Q: A histidine sits on a helix of this target, a Tsi6 domain-containing protein, with hydrophobic and charged side chains around it. How does the starting nanobody meet it?

The target sequence is MNKKETLCEAIAINEERLKLTPDFEIYHSIARQLNYLLAIVDGKEKDESKLDKIILGHFAVREFEESDPELSQILKKCQNIAFDLELES

The starting nanobody is ELQLVESGGGLVQAGGSLTVSCAASGDISRINVMGWSRQAPGKERELVAEISNEGVTLYADTVKGRFTISRDNAKNTLYLQMNSLKPEDTAMYYCAALRIIGLRYYEHWGQGTQVTVSG

This is the structural model for those sequences.
């Protein structure tokens, strides 16, 4: 899957989790970070200064690795996307 | 070099409150997450609370509703407000800072501050 497809999949999975637990701040943080990455990939966001602030992989490992493997795995992929984008900038 | 210095520990009665602080100095660039862990004698170090660079918090179940983590970015200082303290909260409290590069974590730890809850 390309970067955009991966980010869109992660957004969809995270939105499903938000519907079930709308007050969980970590899901909201994930949504903001994924939307930022998608905007970078789509060329709609020019400010790349937040790429080194992406912590999707931290949440994947610290919060979801045992409880939500599907979300954990896609967040790890998105963290790698953020790292690749940082290297390109 | 990043340095973390904890302060504010002490002896407090059960049911009491205490705030511990952690001052970060030196190379404070690219800190992604800060937090508190604790270690009681004979036990493994356990996560207590953490706060992300955007202010998102996470707490261990054992402290939810009693402890509050916060950060003053202007002072580069992390706080842990501990309320309704129990003898089980007795431990050395360590400040931690995490840098995240790709999937690699780089942890920096302070020396710790002792919190002792009696009664």
């Amino acid at each position: 899957m390309n970067k955009k497809e991966t980010l869109c999949e992660a957004i969809a999975i995270n939105e499903e989790r938000l519907k079930l637990t709308p007050d969980f701040e970590i899901y909201h943080s994930i949504a903001r970070q994924l939307n930022y990455l998608l905007a970078i990939v789509d060329g709609k966001e020019k400010d790349e200064s937040k790429l080194d602030k992406i912590i999707l992989g931290h949440f994947a490992v610290r919060e979801f690795e045992e409880s939500d493997p599907e979300l954990s795995q896609i967040l790890k992929k998105c963290q790698n996307i953020a790292f690749d984008l940082e290297l390109e900038s | 070099e990043l340095q973390l210095v904890e302060s504010g520990g002490g002896l407090v009665q059960a049911g009491g409150s205490l705030t511990v602080s952690c001052a970060a100095s030196g190379d404070i660039s690219r800190i992604n997450v800060m937090g508190w862990s604790r270690q009681a004698p004979g036990k493994e170090r356990e996560l207590v609370a953490e706060i992300s660079n955007e202010g998102v918090t996470l707490y261990a179940d054992t402290v939810k509703g009693r402890f509050t983590i916060s950060r003053d970015n202007a002072k580069n200082t992390l706080y842990l407000q501990m309320n309704s303290l129990k003898p089980e909260d007795t431990a050395m409290y360590y400040c931690a800072a995490l840098r995240i590069i790709g999937l690699r974590y780089y942890e920096h730890w302070g020396q710790g501050t002792q919190v002792t809850v009696s009664g």

A: The structures and outcomes discussed here are computed predictions, plausible but unconfirmed by measurement. With each chain numbered sequentially, not by an antibody scheme, that histidine is target H58. The binder's V33, I100 and Y105 lie against it, while E50 hydrogen-bonds to it and forms a salt bridge with target R62. Elsewhere, binder E54 pairs with target R32, and binder R30 with target E86.

Q: What does E50K do in the binder's CDR2?

A: It is predicted to be severely damaging. Where the glutamate engages target H58 and R62, the lysine candidate has no reliable bound arrangement at all. The charge reversal probably turns attraction to the arginine into repulsion. The start remains the working design.

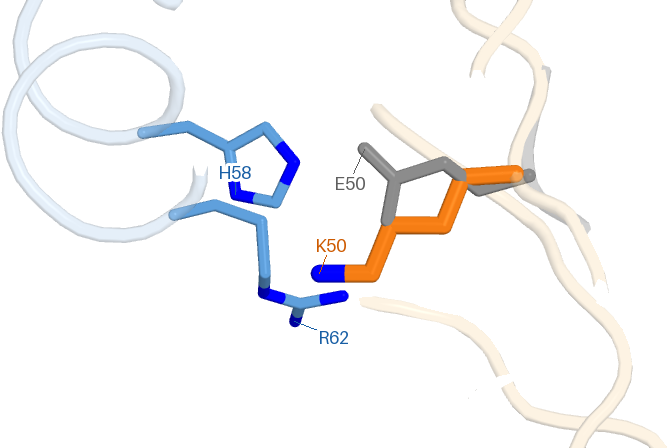
E50K is laid onto the earlier pose, with the old side chain in gray, the new one in orange, and target H58 and R62 in blue. Here and below, any dashes link polar atoms that lie close in one sampled model; the text follows the consensus of the predictions, so the two can differ.

Q: How about S52K in CDR2 with L98V in CDR3?

A: Predicted affinity falls sharply. Binder S52 only grazes target I55, as L98 does target R62, yet the candidate cannot be placed with confidence. A long, charged lysine may not fit where serine sits, though the valine could also contribute.

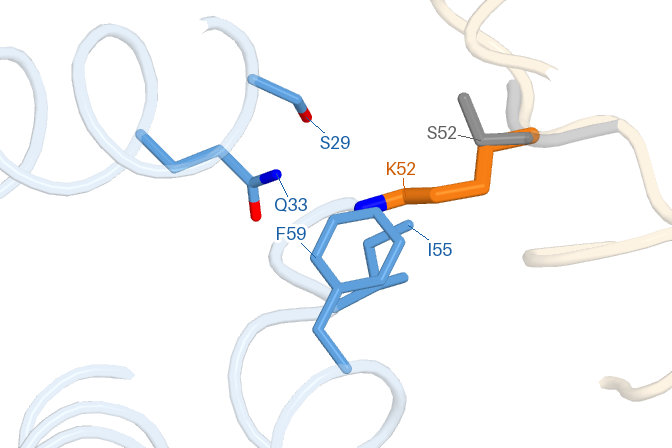
S52K is overlaid on the earlier pose near target S29, Q33, I55 and F59.

Q: And I100L with G102V, in CDR3?

A: This candidate is predicted to bind worse. I100 rests on target I55 and H58, whereas leucine meets target Q79 instead. G102 skims target Q79 and F83, and valine skims only F83. Binder N53 gains a contact with target K53, but that apparently cannot make up for the altered fit of CDR3.

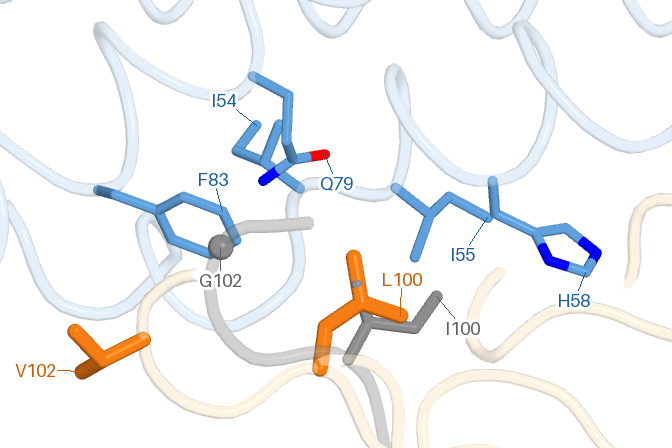
I100L and G102V appear with target I55, H58, Q79 and F83.

Q: What happens with N32D and E50Y?

A: They are predicted to impair binding greatly, and no dependable pose emerges. In the working design, N32 in CDR1 hydrogen-bonds to the backbone of target D52 and touches target I55. Aspartate lacks asparagine's hydrogen-bond donor, and tyrosine lacks E50's charge for target R62, so either could be responsible.

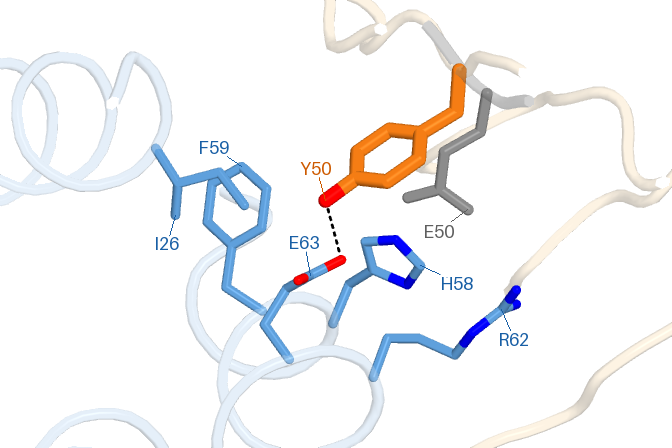
E50Y is shown among target I26, H58, F59, R62 and E63.

Q: What about N53E with L58I, both in CDR2?

A: The pair is predicted to be advantageous and enters the working design. N53 hydrogen-bonds to the backbone of target K53, while glutamate lies along that lysine and forms a salt bridge. Isoleucine keeps L58's contact with target I26 and adds target F59 and R62. Binder E50 also settles against R62, though V33 leaves target I55. Charge pairing and broader packing may both help.

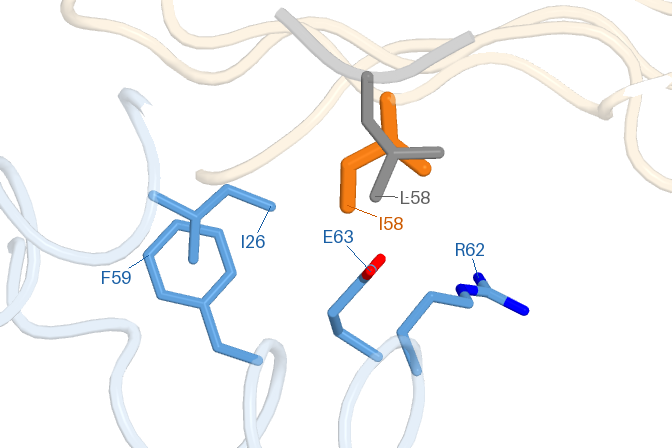
L58I is shown beside target I26, F59, R62 and E63.

Q: How do I28V in CDR1 and V56I in CDR2 fare?

A: Predicted affinity rises, and both changes are carried forward. Binder position 28 has no stable contact with either side chain. V56 touches target E25, I26 and F59, and isoleucine touches E25, S29 and F59. Its extra carbon may fill that surface better, but neither change is seen alone.

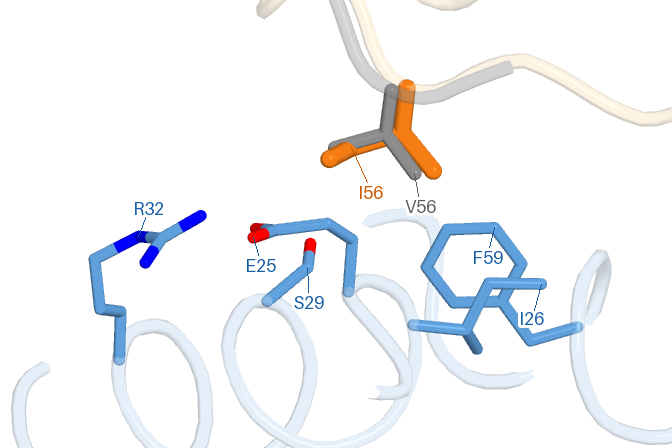
V56I appears with target E25, I26, S29, R32 and F59.

Q: What if E53N restores the asparagine?

A: That is predicted to be deleterious, so E53 stays. The salt bridge to target K53 gives way to a glancing touch, and binder I58 loses target R62. As this change comes alone, it suggests that glutamate contributes in its own right, probably through its charge.

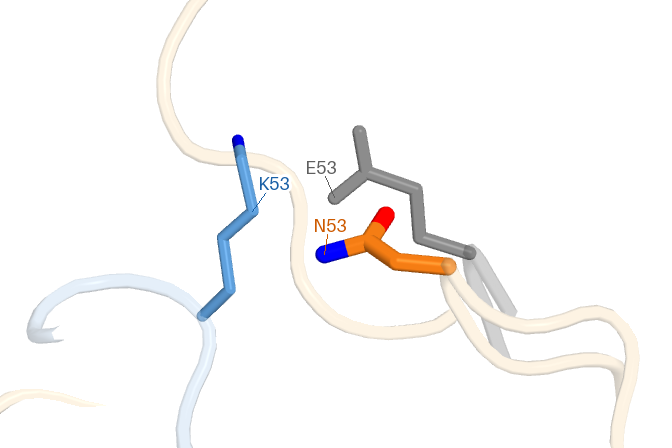
E53N is shown next to target K53.

Q: What comes of V33Y in CDR1 with E50Y?

A: The candidate is predicted to bind far worse. V33 and E50 both sit against target H58, and with tyrosines in their place there is no trustworthy pose. The rings may crowd the histidine, and neither offers a negative charge to target R62.

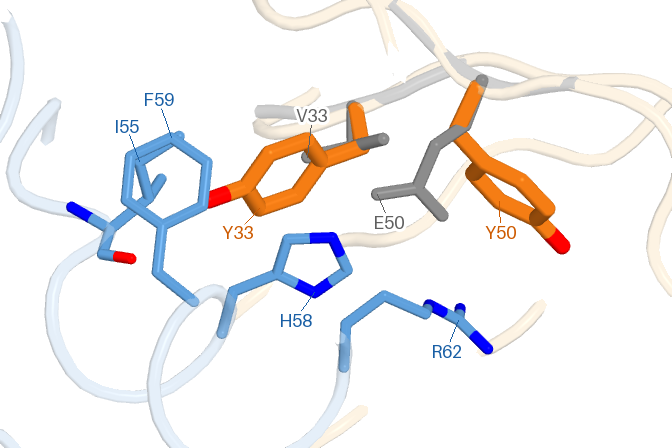
V33Y and E50Y are superimposed on the earlier pose by target I55, H58, F59 and R62.

Q: And E50D with I56T?

A: Together they are predicted to impair binding. Aspartate keeps the hydrogen bond to target H58 and the salt bridge to target R62, but loses glutamate's packing against both. Threonine trades target E25 for I26 and adds a hydrogen bond to target S29. Binder E107 now pairs with R62, while binder I58 loses it. The added polar contacts seem a poor exchange for close packing.

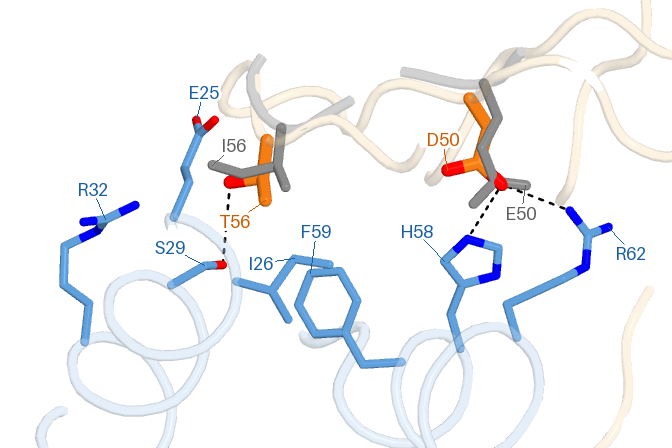
E50D and I56T appear with target E25, I26, S29, H58, F59 and R62.

Q: What does Y105S do in CDR3?

A: It is predicted to be strongly beneficial and joins the working design. The tyrosine lies against target H58 and hydrogen-bonds to the backbone of target G57 and H58, whereas serine makes no lasting contact. The contacts therefore do not explain the gain. Perhaps accommodating the ring costs more than its interactions return.

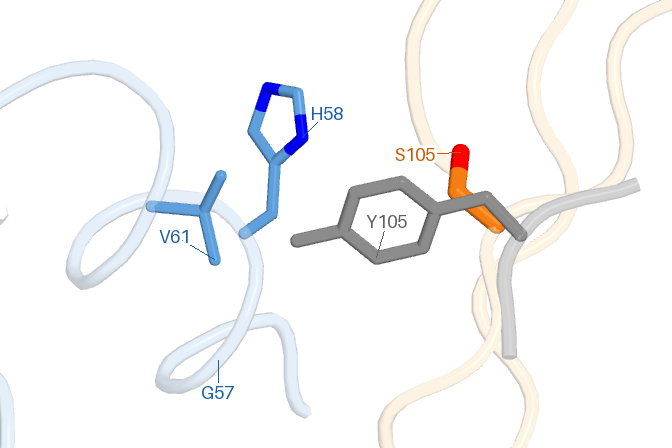
Y105S is shown near target G57, H58 and V61.

Q: How does S52R with I100L compare?

A: Predicted affinity falls steeply, and the binder's placement becomes uncertain. Serine's light touch on target I55 may leave too little room for arginine, and leucine may not reproduce I100's fit on target I55 and H58. Their effects cannot be separated here.

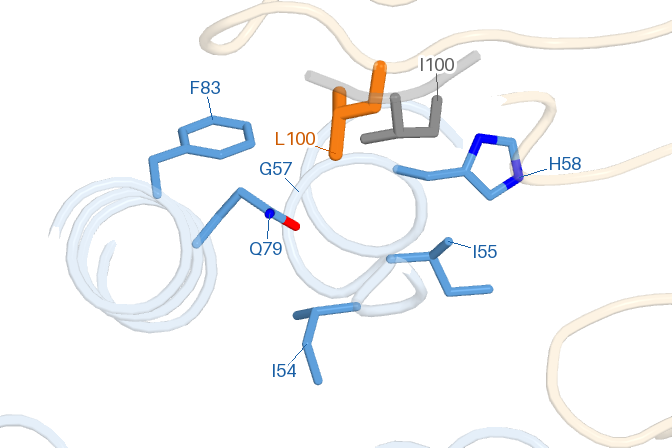
I100L appears among target I55, H58, Q79 and F83.

Q: What about V33I with E53G?

A: This pair is predicted to be highly deleterious. Isoleucine keeps V33's contact with target H58 and adds target I55, but glycine gives up both the packing and the salt bridge with target K53. That loss, perhaps with a floppier CDR2, is a likely cause, although the larger isoleucine may share the blame.

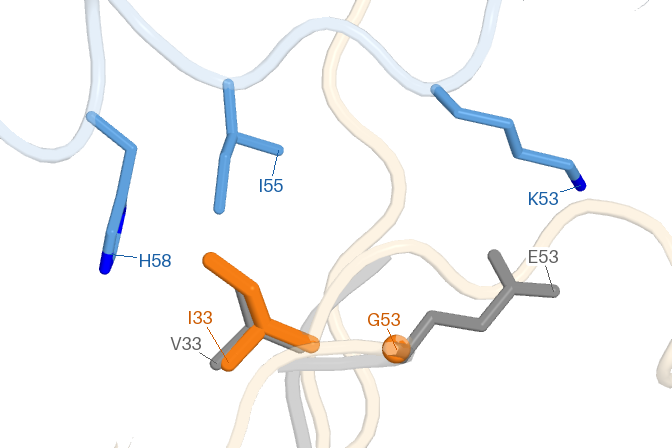
V33I and E53G are shown with target K53, I55 and H58.

Q: And N32E with E53W?

A: The candidate is predicted to bind much worse. Glutamate at binder position 32 still touches target I55 but lacks the hydrogen bond to the backbone of target D52. Tryptophan lies against target K53 and bonds to its backbone, without the salt bridge. Staying in contact seems not to replace matched polar chemistry.

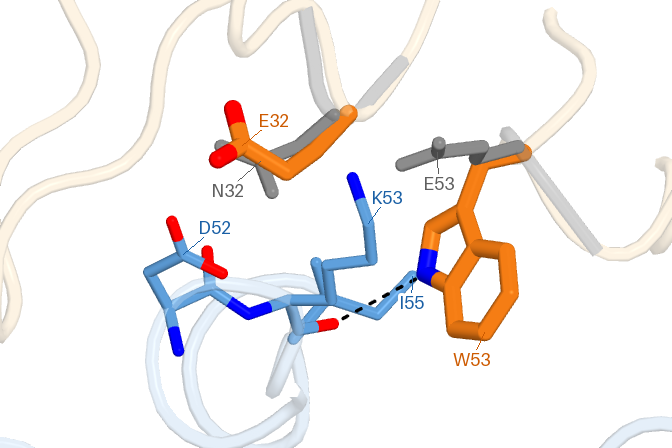
N32E and E53W appear beside target D52, K53 and I55.

Q: What is the effect of R30N in CDR1 with I100P?

A: They are predicted to be very damaging. R30 rests on target D52 and pairs with target E86, while the shorter, neutral asparagine merely brushes D52. Proline keeps I100's contact with target I55 but loses target H58, and may constrain the loop. Binder V33 regains I55, apparently too little to compensate.

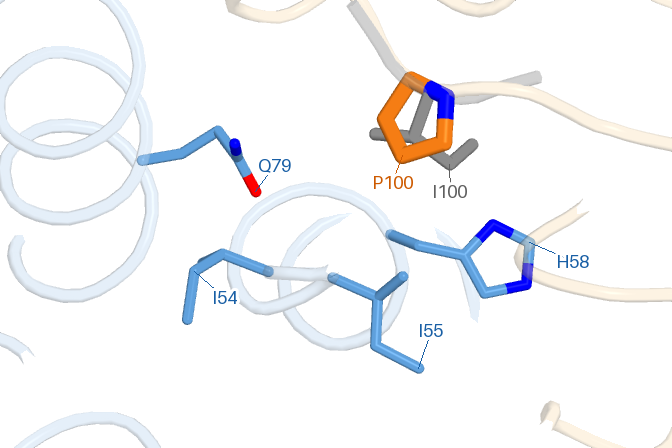
I100P is shown with target I54, I55, H58 and Q79.

Q: How do V33T and, in CDR2, E54S fare?

A: Predicted affinity falls a long way, with no convincing pose. E54 hydrogen-bonds to target S29 and forms a salt bridge with target R32, a pairing that neutral serine cannot make. Threonine also brings a hydroxyl to where V33 meets target H58. Either could unsettle the interface.

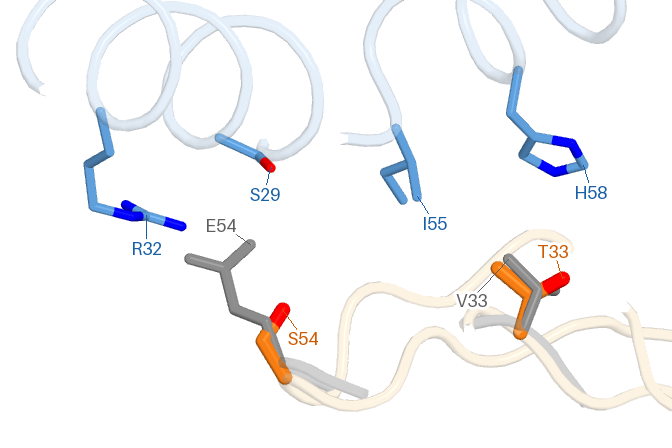
V33T and E54S are laid onto the earlier pose near target S29, R32, I55 and H58.

Q: What about I100Y with its CDR3 neighbor I101T?

A: This candidate is predicted to bind far worse. Tyrosine stays against target H58 but exchanges I100's contact with target I55 for Q79. I101 sits on target F83, which the smaller, polar threonine hardly reaches. Binder E53 and L103 also lose their packing on target K53 and N80 respectively. The pair probably spoils a hydrophobic fit, with effects that spread across the site.

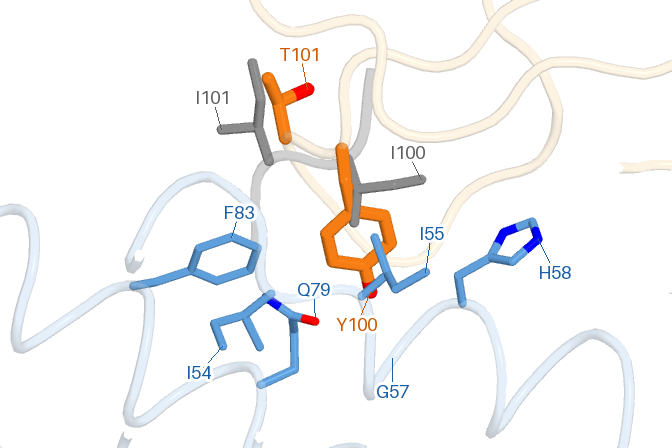
I100Y and I101T appear with target I55, H58, Q79 and F83.

Q: What happens with E54R and G102R?

A: These are predicted to impair binding severely, leaving the bound arrangement unresolved. Arginine in place of E54 would face the like charge of target R32. The other arginine adds bulk where G102 passes close to target Q79 and F83, so repulsion and crowding are both plausible.

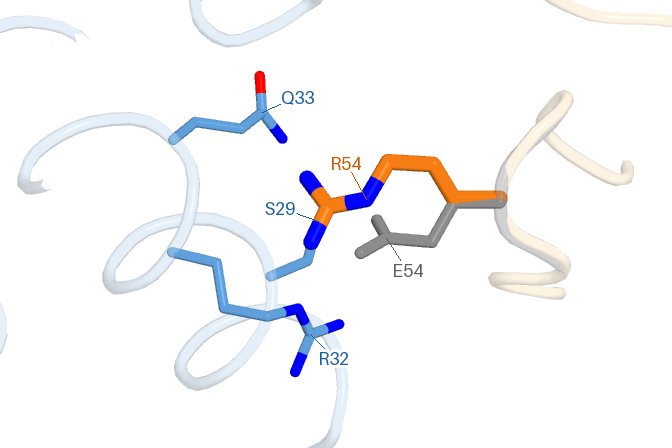
E54R is overlaid on the earlier pose beside target S29, R32 and Q33.

Q: And V33A with E50L?

A: The pair is predicted to be strongly deleterious, and no reliable complex emerges. Alanine offers less surface than V33 to target H58. Leucine is near glutamate in size but can neither hydrogen-bond to H58 nor form the salt bridge with target R62. Either loss could matter, though every candidate without an acid at binder position 50 lacks a dependable pose.

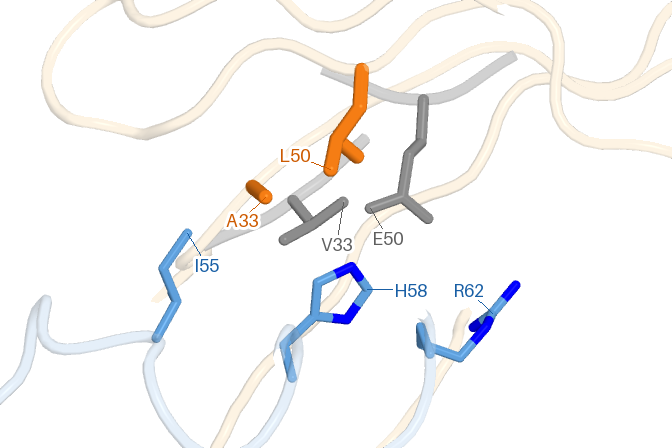
V33A and E50L are shown with target I55, H58 and R62.

Q: What does E54I do?

A: Predicted affinity falls sharply. Isoleucine keeps no stable contact, so the hydrogen bond to target S29 and the salt bridge with target R32 both disappear, and binder E50 no longer lies against target R62. This lone change suggests that the glutamate itself matters, in line with the candidates carrying serine or arginine there.

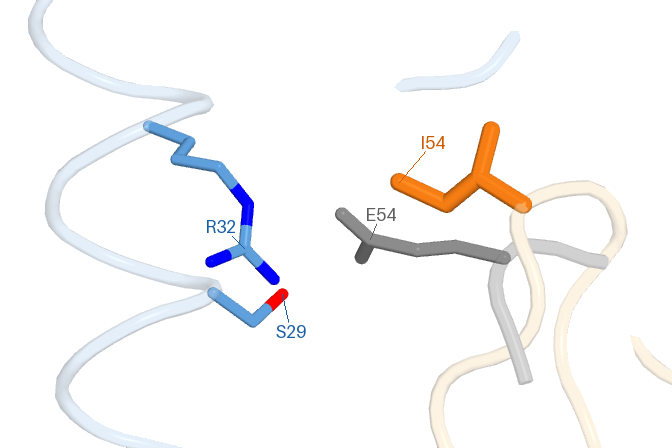
E54I appears next to target S29 and R32.

Q: Which design comes out best overall?

A: It is the working design carrying I28V, N53E, V56I, L58I and Y105S, which is predicted to bind far better than the start and has a confidently modelled interface.

Its sequence is ELQLVESGGGLVQAGGSLTVSCAASGDVSRINVMGWSRQAPGKERELVAEISEEGITIYADTVKGRFTISRDNAKNTLYLQMNSLKPEDTAMYYCAALRIIGLRSYEHWGQGTQVTVSG

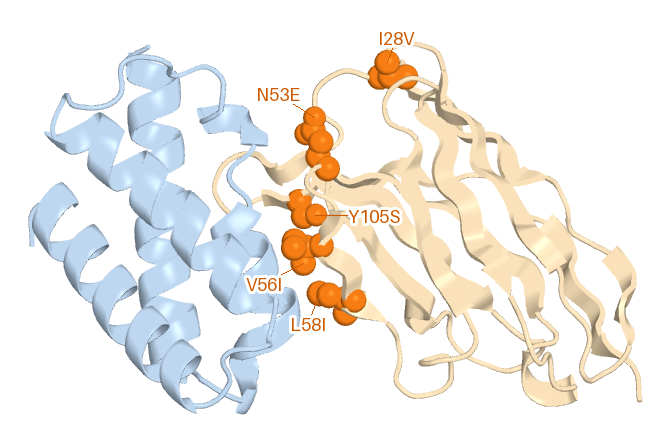
The whole final complex is shown with the target in pale blue, the binder in pale orange, and the side chains that differ from the start as orange spheres.

Q: So what does this target want from a binder?

A: The predictions favor an acidic CDR2 matched to the target's positive charges: binder E50 for target R62 and H58, E53 for target K53, and E54 for target R32 and S29. Each glutamate has the support of a change made alone.

Around them, the predictions favor branched hydrophobic side chains, though that evidence comes from paired changes. Binder V33 and I100 meet target H58, with I100 also on target I55. Binder I56 and I58 cover the patch around target I26 and F59, and I101 rests on target F83. In CDR1, the favored designs keep R30 for target E86 and N32 for the backbone of target D52.

The predictions argue against neutralizing or reversing the three acids and, less firmly, against enlarging binder S52 or G102 or reshaping V33 or I100. At binder position 105 they prefer serine to a tyrosine that touches more of the target, so added contact alone is a poor guide.